The target is a MafI family immunity protein from Pseudomonadota.

Target sequence: MDTLTRDEVFEIVGELDDAILLDLIATGATYGELLEACTWLSSDDAMGEILEHPPQGRVAELCDILSRMDWPDERD

Starting antibody Fv, with the heavy chain (HC) and light chain (LC) each numbered sequentially: VH: QVQLVQSGAEVKKPGASVKVSCKAFGYGSTSGFIHWVRQAPGQGLEWVGWINPKFRTTNYAQKFQGRVTMTRDTSISTAYMELSRLRSDDTAVYYCARFTYYPPAFAIWGQGTMVTVSS VL: DIQMTQSPSSVSASVGDRVTIACRASESVGDSLNWYQQRPGKAPQLLIYAATSLHSGVPSRFSGSGSGTDFTLTINSLQPEDFATYYCQQLSSPPLTFGGGTKLEIK

The two are predicted to dock like this:
């Protein structure tokens, strides 16, 4: 199973602090799992899907790590 | 809930460029990755690339590197795909699709934009 | 790039038949495999995500199975509306490639 590379993380999230990058890679997550985590964190459905379908497993771990970042305002 | 509406059909000559728009309507219309997929007449689906609306990062299939540019204008909830140096084998329907959180998949598709490249 | 090979490329079947469609990845994609239905002249529609999970509103006659490299879409009792083209797509590694498609035609 292919796991995340530095280039793949950069393509999805952009430039990261090295500590966060290494933590993401250390999860053993895939590109698809990172895509899912980033989509969850970008979701504005706080009332429905997020509450009924919280992230699990490696996706949840990725979300926790990514939550340490300052996410840019989506309206820039 | 979310609906993606694409710009109309285009007819172009070889060497020209085309810019297709994909406007999102409804709850959550500004969030999520926008992917572009094309389908030549009578052929299968081919992934072109995606744009992350939050970070403005992009990923393009190697086949399109250097010829495709994906952008967005969040103020009007619209994503764009521009393909340059068109050739006849770029003739296809171009779809935008949104990767949703649940299901974690391309659950929402635009109606498609036919781009015809002919002399 | 991960190549996705679908078989058969086309199949003729009758209403009520059971049809299986295979999708093989050139390397493991885990569960990161989706199935789509595309009716003529329409955009693709999601059927199955995460290899086995049925999307909301999709009839229970559709099912997905497999993991790793070998995946199957099964339609247990074909209905007239099921005559369409079916695609798999991997989401494990970019480019997020599709299989070549399987056209399901009425016999």

All structures and outcomes here are computed rather than measured, so real binding may differ.

## Mutant 1: HC Y27F

Predicted binding after HC Y27F is on par with that of the starting design. The tyrosine, in CDR-H1, rests against target D44, while phenylalanine finds no lasting contact. HC F55 also comes away from target P72. Neither contact seems to contribute much, and the starting design remains the current lead.

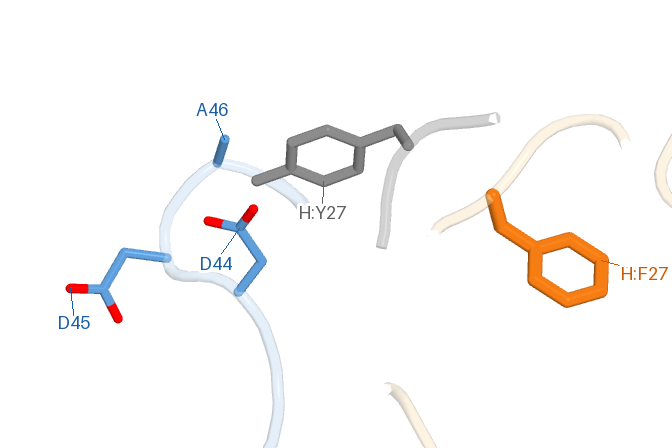
HC Y27F near target D44, D45 and A46, with the old side chain in gray, the new one in orange and target residues in blue. Only one of the repeated predictions is pictured each time, with dashes for its possible hydrogen bonds; a bond that most other predictions lack is treated as absent in the text.

## Mutant 2: HC R56H

Following HC R56H, the modelled complex shows essentially unchanged binding. This CDR-H2 arginine lies against target D76, forming a salt bridge with it and a hydrogen bond to its backbone. The shorter, mostly neutral histidine cannot be placed reliably. D76 is the target's last residue, and a salt bridge to a potentially mobile chain end may be worth little. Arginine stays.

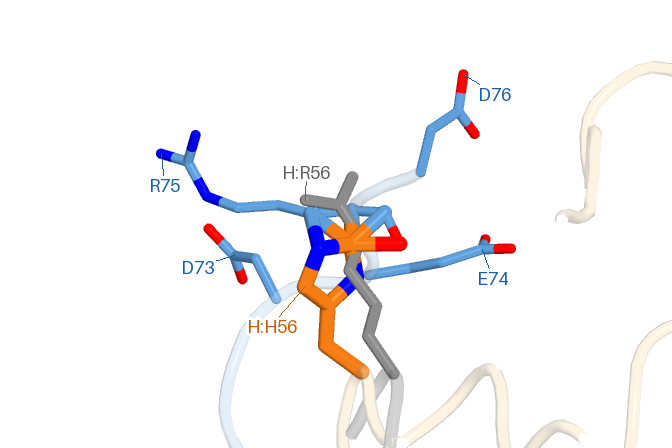
HC R56H beside target D73, E74, R75 and D76.

## Mutant 3: HC N59I

HC N59I makes no appreciable difference to predicted complex formation. Asparagine at this CDR-H2 position both touches target E11 and hydrogen bonds to it. Isoleucine keeps the contact but has no polar group for the bond, and LC L96 separates from target Y31. The hydrogen bond looks dispensable here, though the mutation is not kept.

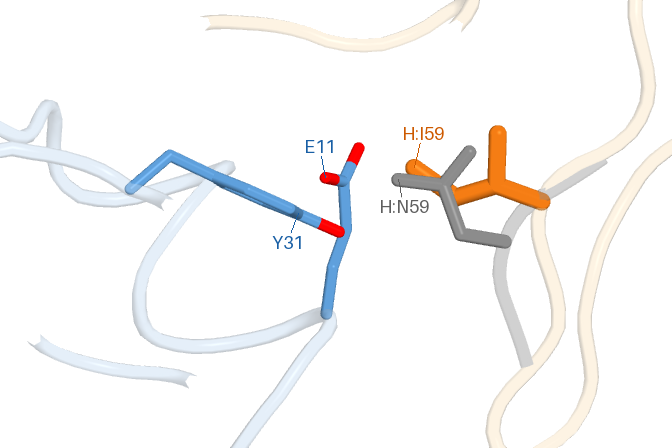
HC N59I with target E11 and Y31.

## Mutant 4: HC P104F

With HC P104F in CDR-H3, predicted affinity for the target rises sharply. Proline reaches only target E36, whereas phenylalanine lies against both L35 and E36. Covering a hydrophobic leucine on this target helix with a large ring is a plausible source of the gain.

The surrounding interface shifts too. HC F33 picks up target T39, and target S42 gains hydrogen bonds from HC N52 and the backbone of HC G32. In exchange, HC N52 gives up its bond to the target I12 backbone, HC W50 stops packing against target Y31, and HC F55 leaves target P72. This mutant becomes the current lead.

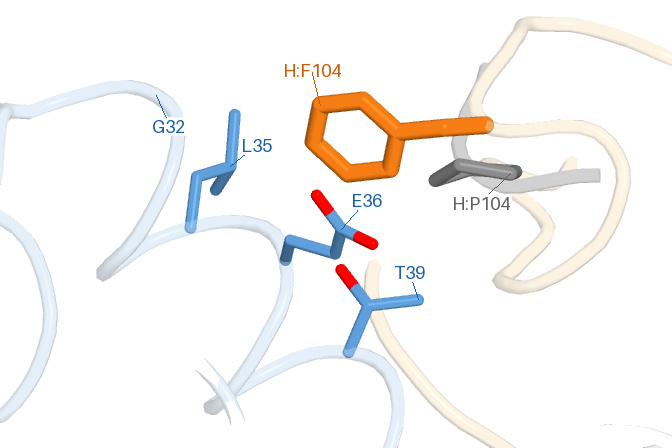
HC P104F against target G32, L35, E36 and T39.

## Mutant 5: HC F33L

The HC F33L variant is expected to associate less readily than the current lead. The CDR-H1 phenylalanine spans target L35, C38 and T39, but leucine holds only T39. The backbone bond between HC G32 and target S42 also goes, as do HC W50's packing and HC N59's hydrogen bond with target E11. Leucine is probably too small to cover this face of the helix, so phenylalanine stays.

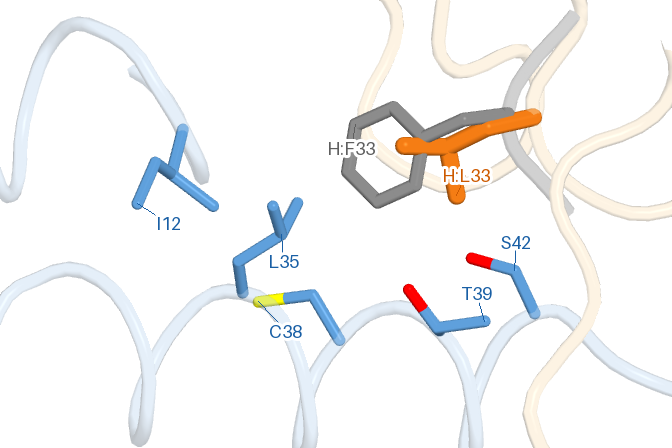
HC F33L among target I12, L35, C38, T39 and S42.

## Mutant 6: HC G28A

The prediction places HC G28A level with the current lead. This CDR-H1 glycine only grazes target D45, and alanine makes no consistent contact. An extra methyl group at the rim apparently has nothing to bury, and it is not carried forward.

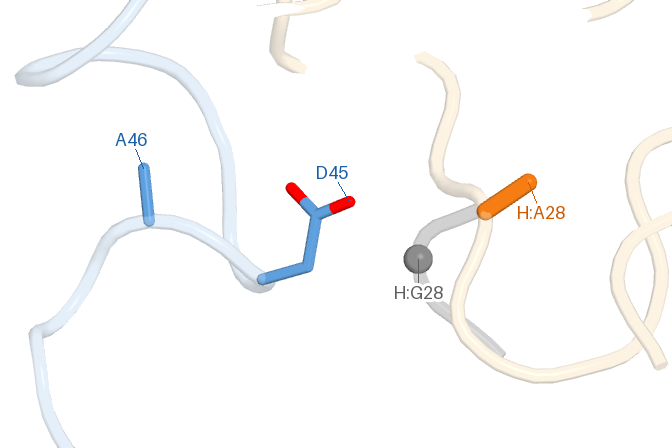
HC G28A near target D45 and A46.

## Mutant 7: LC P94S

Computed binding after LC P94S is better than that of the current lead. Proline and serine both sit against target Y31, so the direct contact of this CDR-L3 position does not explain the gain. Nearby, LC L96 now meets target L35, while LC E27 moves close to the similarly charged target D2. Removing proline's backbone constraint may let the loop settle onto the hydrophobic patch, outweighing any repulsion. The mutation joins HC P104F in the current lead.

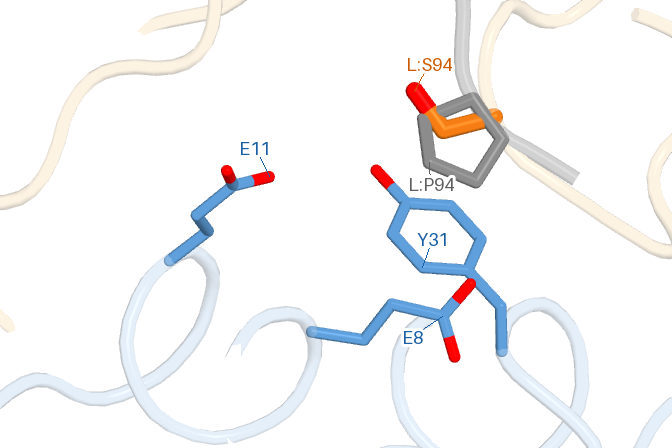
LC P94S with target E8, E11 and Y31.

## Mutant 8: HC F33M

Following HC F33M, the complex shows impaired binding in the model. Methionine keeps target L35 and T39 but misses C38, and a new hydrogen bond from HC T74 to the backbone of target E74 does not make up for the change. Leucine also lost C38, which suggests that this site needs the breadth of a flat ring as well as hydrophobicity. The current lead is unchanged.

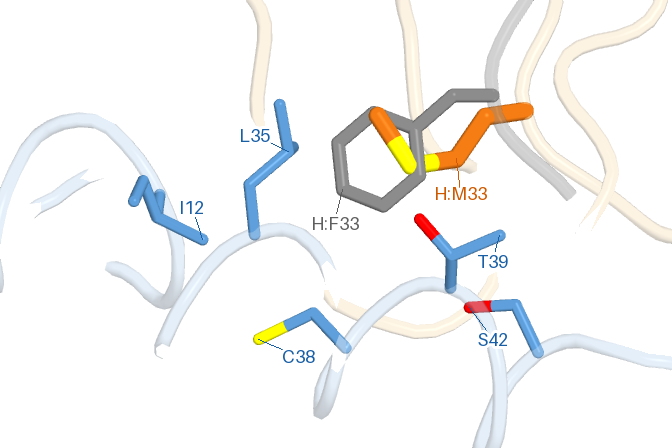
HC F33M among target I12, L35, C38, T39 and S42.

## Mutant 9: LC S92Y

For complex formation, the expected consequence of LC S92Y is negligible. This CDR-L3 residue bonds to target G32 backbone to backbone, and that link survives the swap. Tyrosine adds contact with target D2 and T30, while target E11 gains packing from HC N59 and a hydrogen bond from LC S94. These additions involve polar surface, where they may do little more than replace water. Serine is retained.

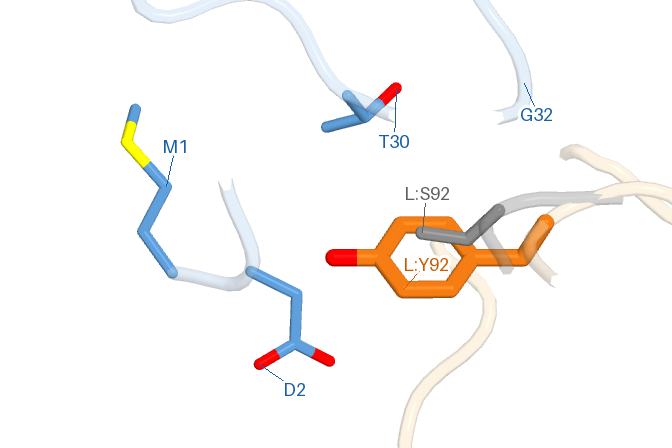
LC S92Y beside target M1, D2, T30 and G32.

## Mutant 10: HC F55W

When the binder carries HC F55W, its predicted affinity falls. The CDR-H2 phenylalanine nestles among target V13, C38, L41 and W71, a largely hydrophobic group. Tryptophan trades V13 for the polar S42. Its neighbour HC K54 loses target L41 and W71, and LC L96 loses target L35.

The larger ring seems to unsettle the local fit, despite new contacts from HC S31 to the target D44 backbone and from HC R56 to target D76. The mutation is dropped.

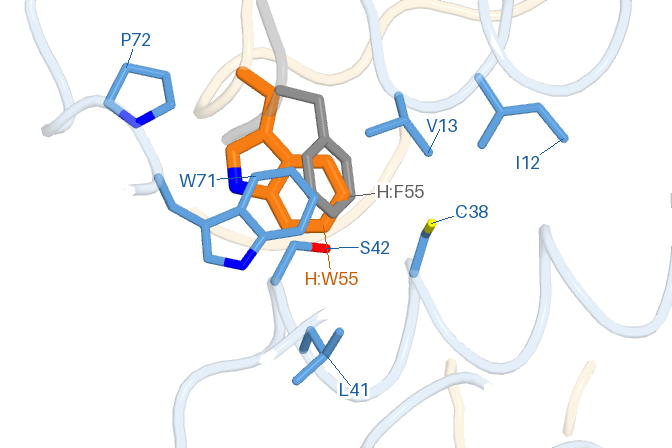
HC F55W surrounded by target I12, V13, C38, L41, S42, W71 and P72.

## Mutant 11: HC F99N

The HC F99N variant is modelled as binding less readily than the current lead. Phenylalanine at this CDR-H3 position covers target L35, whereas asparagine merely brushes T39. HC F55 also loses target L41, and HC Y101 loses target E36. A short polar amide is probably a poor partner for the leucine, and it is costly to strip of water without a hydrogen bond in return. The current lead stands.

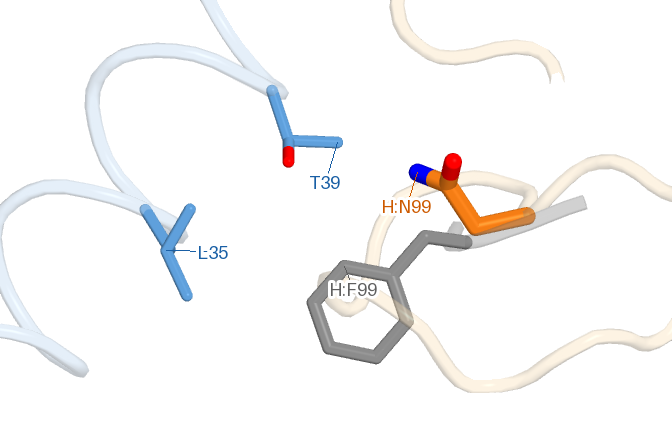
HC F99N facing target L35 and T39.

## Mutant 12: HC F104S

The model puts HC F104S far below the current lead. Serine hydrogen bonds to target E36 but gives up the ring's packing against L35 and E36. The losses extend into CDR-H2, where HC K54 leaves target W71 and E74 and HC F55 leaves target V13. Serine and the original proline both miss L35 and both fare much worse than phenylalanine, which points to nonpolar coverage as this position's job. Phenylalanine stays.

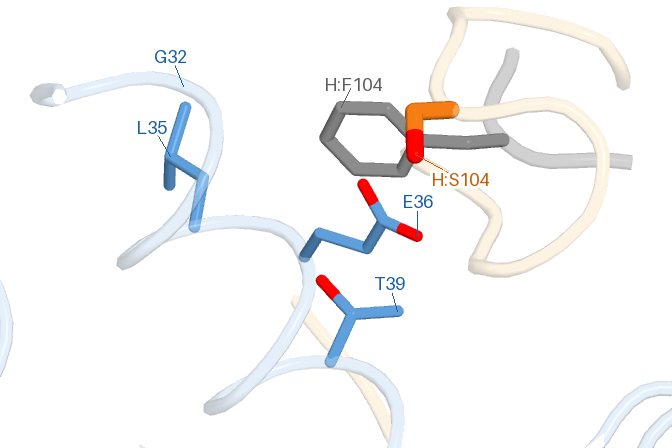
HC F104S against target G32, L35, E36 and T39.

## Mutant 13: LC V29Y

Expected binding after LC V29Y is about the same as that of the current lead. The CDR-L1 valine hardly reaches target M1, while tyrosine lies against it. Elsewhere, HC W50 takes over from LC L96 on target L35, HC S31 bonds to the target S42 backbone, and HC N59 touches target E11. Extra bulk against the target's N-terminus seems to offer little, and valine is kept.

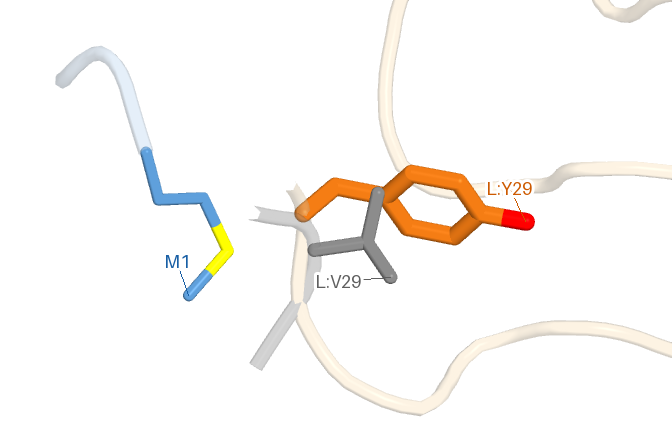
LC V29Y next to target M1.

## Mutant 14: HC F99L

Following HC F99L, the complex shows improved predicted binding. Leucine keeps phenylalanine's contact with target L35 and adds T39. Farther away, HC R56 bonds to the backbone of target R75, and LC S28 meets target M1.

Taken with the asparagine result, this suggests that the position needs a hydrophobic side chain, and that a compact branched one fits the helix better than a ring. The mutation is added to the current lead.

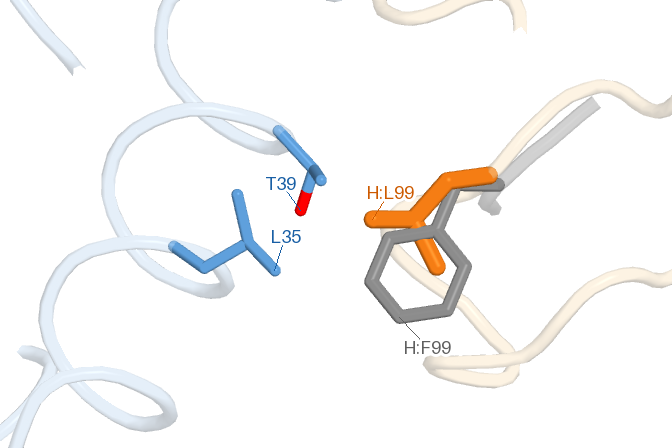
HC F99L facing target L35 and T39.

## Mutant 15: HC P53L

The computed effect of HC P53L on complex formation is a loss. This CDR-H2 proline only skims target E74, and leucine has no stable contact, so the cause is probably indirect. HC K54 comes off target L41 and W71, and HC F55 exchanges target V13 for S42, although HC W50 gains a hydrogen bond to target Y31. Proline may hold the loop in the shape its neighbours need, and it stays.

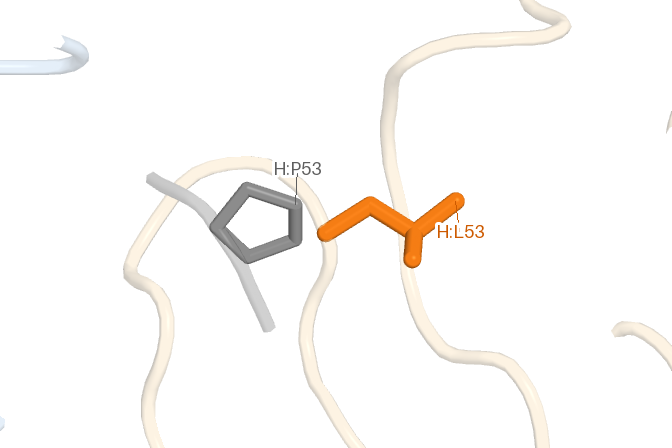
HC P53L, with no target residue near enough to be drawn.

## Mutant 16: HC F55Y

Modifying the binder with HC F55Y lowers its expected affinity. Tyrosine keeps target C38 and W71 but loses V13 and L41. The recently gained contacts of HC L99 with target T39, HC R56 with target R75 and LC S28 with target M1 also disappear. The hydroxyl may be too polar or simply take up too much room. Tryptophan lost V13 as well, so the site appears sized for phenylalanine, which is retained.

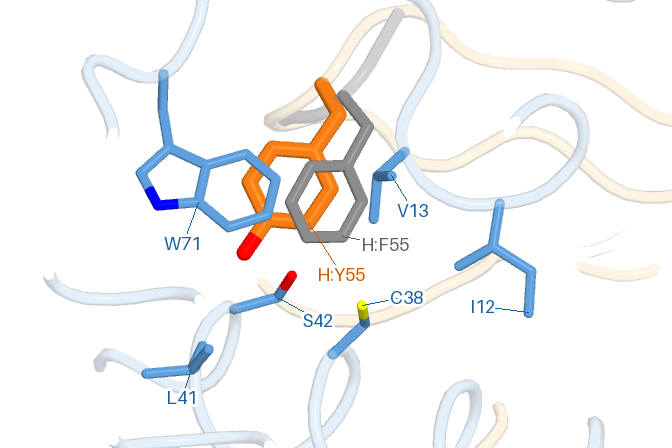
HC F55Y surrounded by target I12, V13, C38, L41, S42 and W71.

## Mutant 17: HC F106L

In the prediction, HC F106L comes out level with the current lead. Neither side chain at this CDR-H3 position makes sustained contact with the target. Hydrogen bonds appear from HC Y27 to the target A46 backbone and from HC N59 to target Y31, while HC L99 slips off target T39. These indirect changes may be small or may cancel, and the mutation is not adopted.

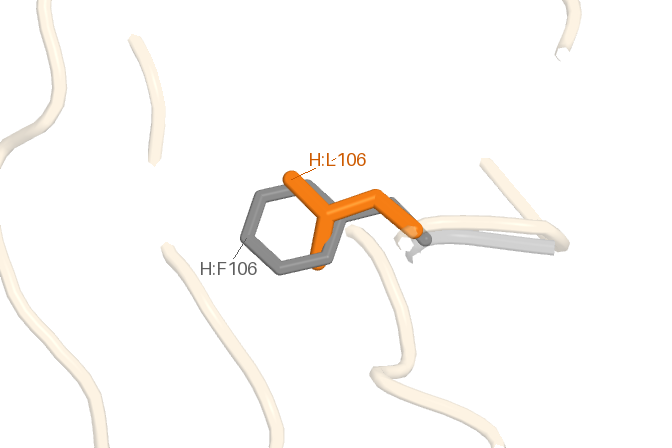
HC F106L, with no target residue close enough to show.

## What the predictions favor

The best design carries HC F99L/P104F and LC P94S. It is predicted to bind far better than the starting design, and its interface is modelled with confidence.

Final sequence: VH: QVQLVQSGAEVKKPGASVKVSCKAFGYGSTSGFIHWVRQAPGQGLEWVGWINPKFRTTNYAQKFQGRVTMTRDTSISTAYMELSRLRSDDTAVYYCARLTYYPFAFAIWGQGTMVTVSS VL: DIQMTQSPSSVSASVGDRVTIACRASESVGDSLNWYQQRPGKAPQLLIYAATSLHSGVPSRFSGSGSGTDFTLTINSLQPEDFATYYCQQLSSSPLTFGGGTKLEIK

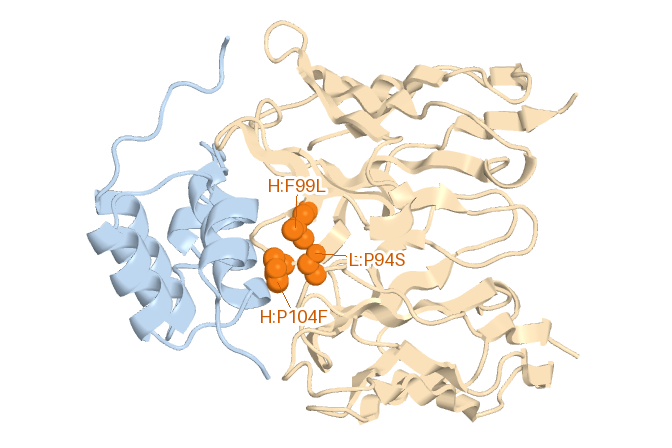
The whole final complex, with the target in pale blue, the binder in pale orange and the side chains of HC F99L/P104F and LC P94S as orange spheres.

Above all, the predictions favor close nonpolar coverage of the target helix bearing L35, C38 and T39. Among the residues tried, that means phenylalanine at HC 104 and HC 33 and leucine at HC 99. Serine is preferred to proline at LC 94, possibly because it helps LC L96 reach the same patch.

The adjoining site formed by target V13, C38, L41 and W71 favors phenylalanine at HC 55, with HC K54 alongside and HC P53 probably shaping the loop. HC Y101 and Y102 extend the interface over target W40, E49 and H53, but neither was mutated, so their preferences are unknown.

The predictions argue against small polar residues at HC 99 or 104, aliphatic replacements at HC 33, enlarging the ring at HC 55, and replacing HC P53 with leucine. Added bulk near the target's N-terminus and changes to peripheral polar contacts make little predicted difference, so the priority is a well-fitted hydrophobic core around target L35 and C38.